The starting design was a 94-residue minibinder that laid a short strand along a strand of its target, a ribosomal subunit interface protein from an unclassified Mycobacterium, and rested its second helix against a target helix.

Target sequence, possibly a single domain: MGVRSSAHFGVRGQSRDEAIKEVRECLANFDKIRYRVKDVTVDFGERDSILITLAMSSSDLAQADADAEEAASAIKALLSGSPHSSHWRERQRELILA

Starting binder: PLDEIRLGRASGTSKEKRKELVRVLRRLYGLAPEISPEIQAILIKALTARLKRIAAKDPDPKEKARLERRIKEMEARGAKTFKGQIDAIIAVAQ

The predicted pose of the binder on its target:
């Protein structure tokens, strides 16, 4: 049982290939240990967006939910420094049962 | 078969977060027969904790006080069933 948190990061004035490279570079410095994140994945999302997915470390749902909120805020802050970033949009938090 | 349970978004203003929480809880109400008692308890604990965080971070001190008081009253009543617990959380969040 685990918790997954995902968000879309919209980028305007830039190709998705360029955007995903920049997002990956920005998130290379994300402190996964501090924010209790097991994994961060960056993929192409809907239309012109980048999909960022966090797999949370905690097996306690209440803790993982709180951690996901803090981690998402930290990632949003890291990405706010990009000259091409237009907006960050939270997609979903999910409890994974399988 | 349930492989995952959607917990909604938690971004936005206090009011927006509470509206999203209510939507999640209403969906869980309808899914109750498909959710084991163990997972039901885990969900209630986590979503109550989410409501507490929303209340604690509300920038309006009058609204913060109102929400925190109502959460304490809800917990003192101690609804016993999953659906009763959902109804109680919704009543506070609205």
């Amino acid at each position: 049982m685990g918790v997954r948190s995902s968000a879309h990061f919209g980028v305007r004035g830039q190709s998705r290939d360029e955007a995903i490279k920049e997002v990956r570079e920005c998130l290379a410095n994300f402190d996964k240990i501090r924010y209790r994140v097991k994994d961060v994945t960056v993929d192409f999302g809907e239309r012109d967006s980048i999909l960022i997915t966090l797999a949370m470390s905690s097996s306690d749902l209440a803790q993982a939910d709180a951690d996901a909120e803090e981690a998402a805020s930290a990632i949003k802050a890291l990405l706010s420094g990009s000259p091409h970033s237009s907006h960050w949009r939270e997609r979903q938090r999910e409890l994974i049962l399988a | 078969p349930l492989d995952e349970i959607r917990l909604g978004r938690a971004s936005g203003t206090s009011k927006e977060k509470r509206k999203e929480l209510v939507r999640v809880l209403r969906r869980l109400y309808g899914l109750a027969p498909e959710i084991s008692p163990e997972i039901q308890a885990i969900l209630i604990k986590a979503l109550t904790a989410r409501l507490k965080r929303i209340a604690a971070k509300d920038p309006d001190p009058k609204e913060k006080a109102r929400l925190e008081r109502r959460i304490k009253e809800m917990e003192a009543r101690g609804a016993k069933t999953f659906k009763g617990q959902i109804d109680a959380i919704i009543a506070v969040a609205q």

Binder I5, L7 and G8 made backbone hydrogen bonds along target R93 to L95, while binder L7, I42 and A46 gathered around target L61. Binder K17, R50, R53 and K57 formed salt bridges to the target's acidic D65 and E69. All structures and binding effects here are a prediction model's best guesses, and none was measured.

The first candidate carried the binder swaps L7D, I39W and I42Y. L7 had lain between target L61 and the target strand, I39 against L97, and I42 against L61. Where these swaps were made, predicted affinity fell steeply. The new aromatic rings reached target L61, but D7 only grazed target R93 and lost its backbone pairing. A charge in this greasy spot was a likely cause, though it was not tested alone.

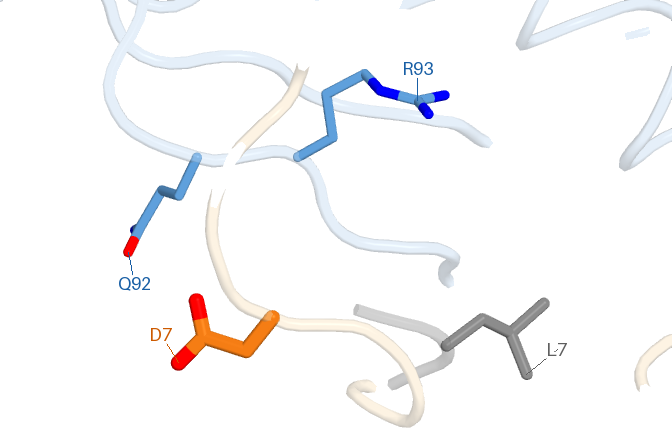
L7D near target Q92 and R93, with the old binder laid onto the new pose, the old side chain gray, the new one orange and target residues blue. Dashes in these pictures mark polar contacts in a single prediction; the discussion ignores those that don't recur across predictions.

E4R and A49L were tried next on the starting design. Binder E4 had bridged to target R4, touched I96 and sat near the like-charged E94, while binder A49 grazed target A62. If both swaps were made, the model indicated, binding would probably improve, and this became the running best. The new arginine kept target I96, and L49 still only grazed A62. The strand pairing shifted, joining binder I5 to target L97 and binder L7 to target L95, and binder R6 gained a salt bridge to target E94. That new register may explain the gain.

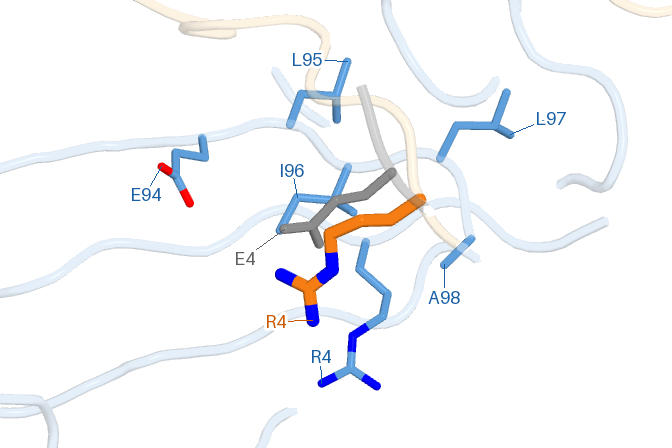
E4R beside target R4, E94 and I96.

The following candidate combined the reversal R4E with R9Q and P59A. Binder R4 had touched target I96, R9 had leaned on target R93, and P59 had no lasting contact. Modeling suggested that the binder gained affinity, so all three were carried forward. E4 recovered its salt bridge to target R4. Q9 hydrogen-bonded to target D65 and R93 and touched L95, plausibly helping by tying the target's helix and strand to one binder residue.

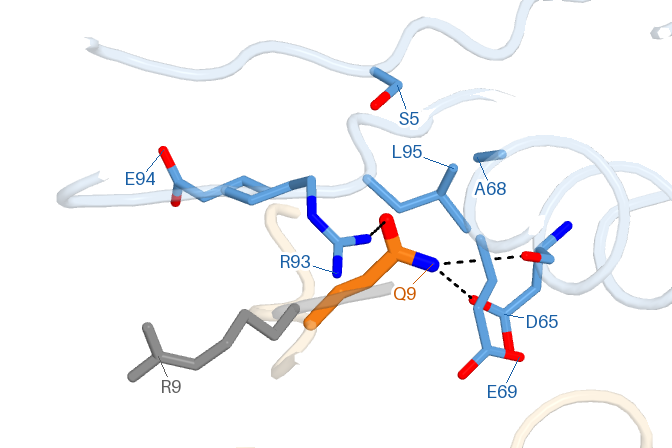
R9Q among target D65, R93 and L95.

Q9R, L49A and K57N replaced that glutamine and two residues lightly touching target A62 and E69. Predicted engagement of the target waned sharply. R9 lay against target Q92 and R93 without the glutamine's hydrogen bonds, whose loss seemed the likeliest cause. A49 still grazed target A62, and N57 made no stable contact.

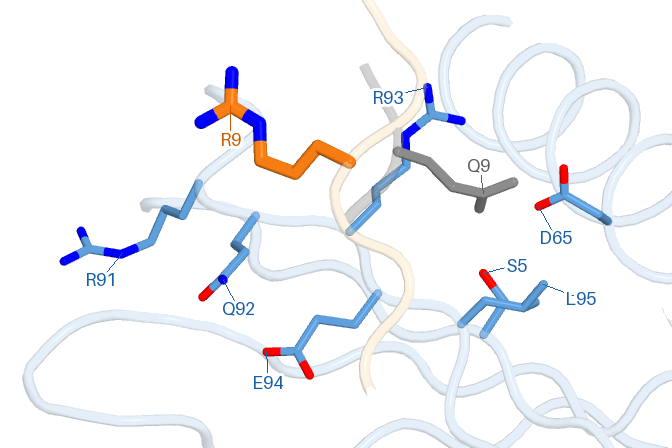
Q9R with target D65, Q92 and R93.

L7N and R50K altered the leucine that touched target L61 and L95 and the arginine that bridged to target D65. With these swaps, computed affinity dropped far below the running best. The model could not place the binder reliably, so no new contacts could be read. Asparagine probably suited the hydrophobic patch poorly, though the lysine may have contributed.

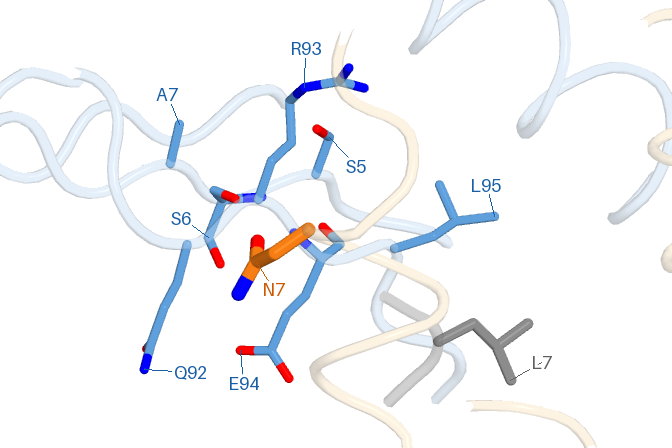
L7N laid onto the earlier design's pose, near target R93, E94 and L95.

Another candidate joined I5N and A10Y to R50K. I5 had paired with and rested against target L97, A10's backbone had bonded to target R93, and R50 had held target D65. Were these swaps made, binding would probably be severely compromised. No dependable bound arrangement emerged. Lost hydrophobic contact at position 5 was one possible reason, but R50K, shared with the previous candidate, also remained suspect.

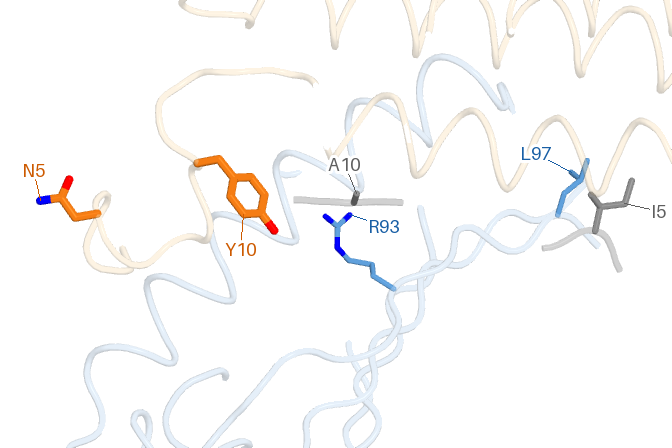
I5N and A10Y laid onto the earlier design's pose, with target R93 and L97.

I39G, L49F and R50G all fell in the binder's second helix, where I39 had brushed target L97, L49 had brushed A62 and R50 had bridged to D65. Modeling suggested a large loss of affinity and left the binder's position uncertain. Two glycines could have loosened the helix, besides removing a charged partner for target D65.

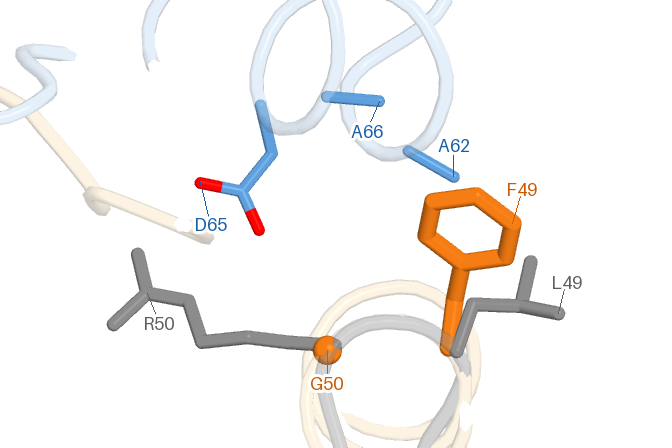
L49F and R50G laid onto the earlier design's pose, facing target A62, D65 and A66.

A41P and F82Y changed residues in the binder's second and fourth helices, neither in regular contact with the target. Predicted engagement persisted about unchanged, and the swaps were not kept. Both new residues also stayed off the interface, which presumably explained the tolerance, although proline often strains a helix.

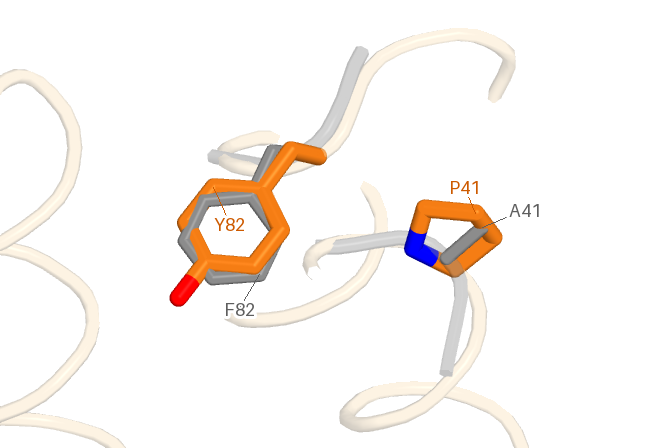
A41P and F82Y, with no target residue near enough to draw.

Next came E4T, L43S and R50E. Binder E4 had contacted target R4 and I96, L43 had grazed target L61, and R50 had paired with target D65. Where all three were swapped, modeled affinity plunged, and no trustworthy pose remained. Glutamate at position 50 would have faced an aspartate, so repulsion was a reasonable but unisolated explanation.

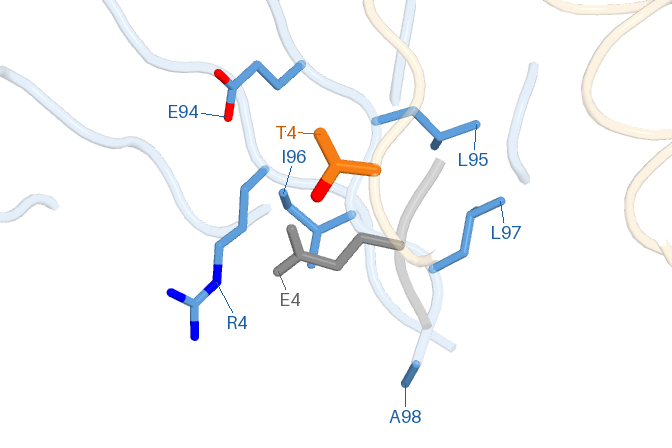
E4T near target R4 and I96.

E4A and K57E removed the glutamate that bridged to target R4 and reversed a charge lightly touching target E69. If these were made, binding would probably be largely untouched, so the running best stood. A4 only skimmed target I96 to A98, and E57 sat near the like-charged target E69. Neither the position 4 salt bridge nor the lysine appeared essential.

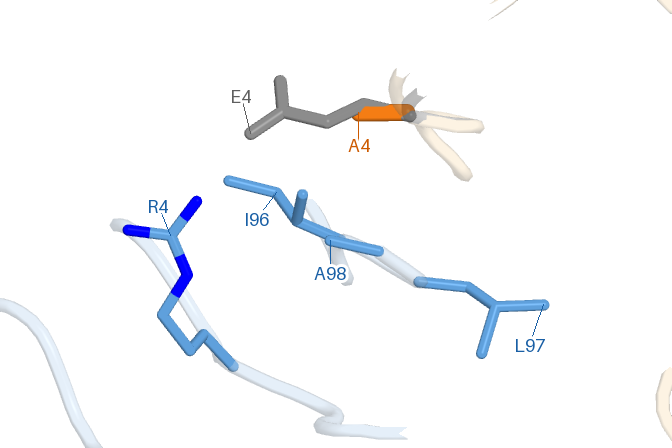
E4A with target R4, I96, L97 and A98.

In the E4Y, A10H and A46E candidate, the old residues had contacted target R4 and I96, target R93, and target L61 and A62, respectively. The model pointed to a heavy loss of affinity and found no convincing placement. Alanine had fitted closely against the target helix, where a larger, charged glutamate would probably be hard to accommodate, especially near target D65.

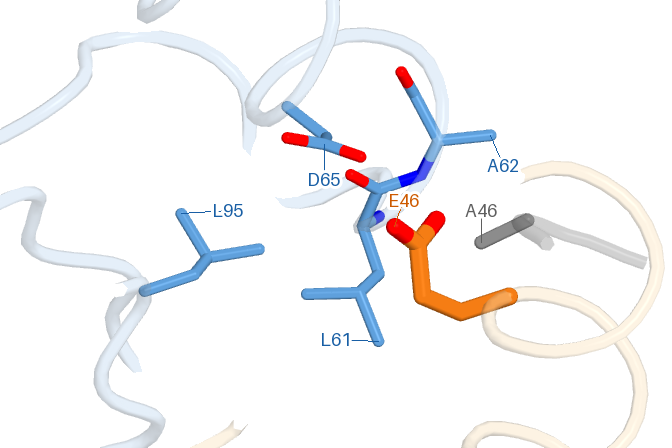
A46E facing target L61, A62 and D65.

Q9L, A10Y and S11W rebuilt the binder loop that had hydrogen-bonded to target D65, K76 and R93. Engagement by this variant was predicted to weaken. L9 kept the backbone bond to target R93 and touched A68 and E94, W11 lay against target A72, E90 and R93, and Y10 found no steady partner. The added bulk apparently did not repay the lost hydrogen bonds and the lost bridge from binder R6 to target E94.

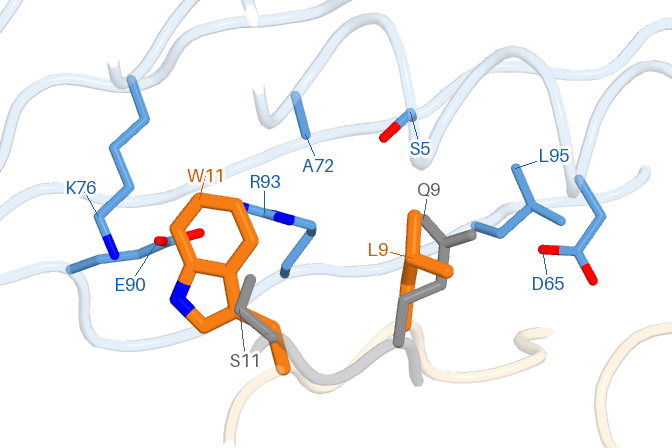
Q9L and S11W among target D65, A72, K76, E90 and R93.

E4Q and A10D changed the partner of target R4 and the alanine whose backbone bonded to target R93. With both in place, predicted affinity was roughly preserved, and neither was adopted. Q4 rested on target I96 and A98, while D10 scarcely reached target R93. A salt bridge gained between binder K57 and target E69 may have offset the lost polar contacts.

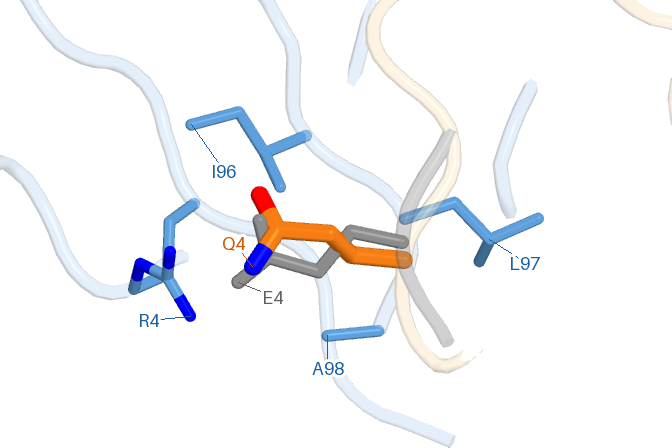
E4Q beside target R4, I96 and A98.

E4L and I5V altered neighbors that had lain against target I96 and L97, the first also bridging to target R4. Binding would probably be much the same with these swaps, and the running best was retained. L4 touched target I96 and A98. V5 lost side-chain contact with target L97 but kept the backbone bond, suggesting that pairing mattered more there than bulk.

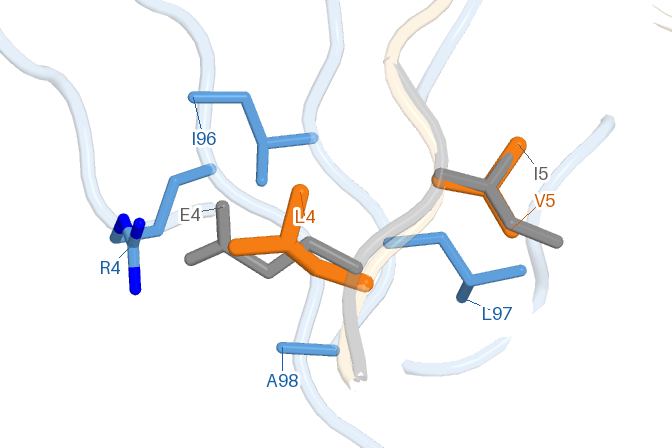
E4L and I5V along target I96, L97 and A98.

D3E, L7R and R53Q followed. D3 had skimmed target L97 and A98, L7 had nestled against target L61 and L95, and R53 had bridged to target D65 and E69. Modeling suggested that the binder lost much of its affinity, with no reliable pose to inspect. A charge in the leucine patch and the removal of a charge facing the acidic helix were both plausible causes.

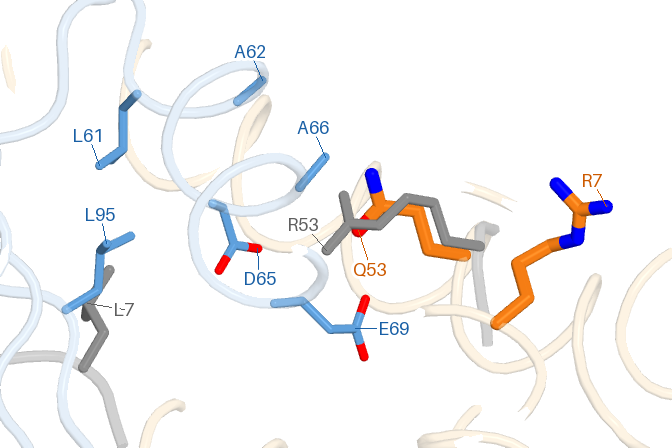
R53Q and L7R laid onto the earlier design's pose, with target L61, D65, E69 and L95.

L49A and D87L changed a leucine that grazed target A62 and a fourth-helix aspartate with no lasting target contact. Computed engagement held about level, and the pair was not carried forward. A49 grazed target A62 just as leucine had, and L87 stayed clear, so the larger side chain at position 49 seemed to add little.

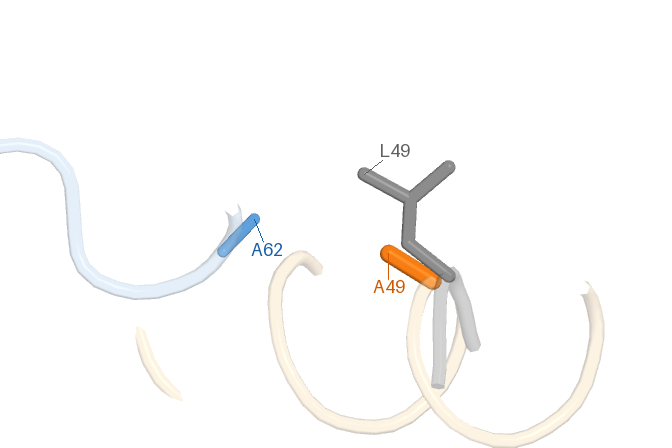
L49A opposite target A62.

Q9M, K17Q and R53Y replaced the glutamine bonded to target D65 and R93, the lysine paired with target E69, and the arginine spanning both acids. Where these swaps were made, expected affinity fell a long way. M9 held only target R93, Q17 lost contact, and Y53 just brushed target E69. Stripping these polar links from the acidic helix probably accounted for the drop.

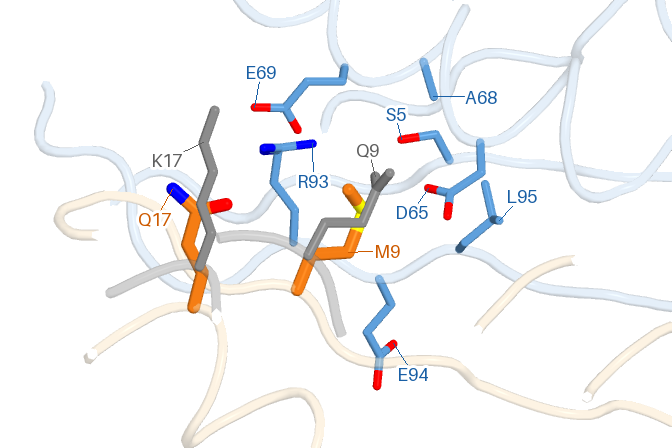
Q9M and K17Q near target D65, E69 and R93.

The best design overall was the third candidate, which differed from the start by R9Q, A49L and P59A and had a confidently predicted interface.

Final binder: PLDEIRLGQASGTSKEKRKELVRVLRRLYGLAPEISPEIQAILIKALTLRLKRIAAKDADPKEKARLERRIKEMEARGAKTFKGQIDAIIAVAQ

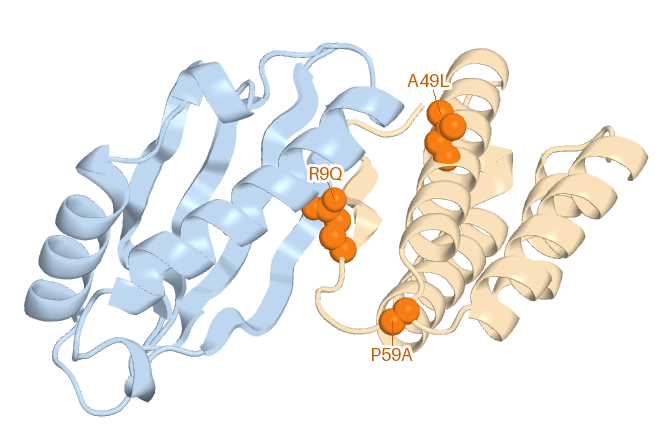
The final complex, with the target pale blue, the binder pale orange and side chains that differ from the start as orange spheres.

The predictions favored a binder that paired with the target strand through positions 5, 7 and 9 while also holding the adjacent helix. They favored leucine at 7 against target L61 and L95, supported by I42 and a small A46, with isoleucine or valine at 5. Glutamine at 9, reaching target D65 and R93, fared better than candidates carrying arginine, leucine or methionine. Binder R6 and S11 added polar links, and binder K17, R50 and R53 matched target D65 and E69. Binder positions 4, 49 and 57 allowed some variety. Because swaps always came in groups, individual roles remained inferences, but the predictions argued against polar or charged residues at 7, an acid at 46, a bulky hydrophobic loop at 9 to 11, and replacing the arginines at 50 and 53.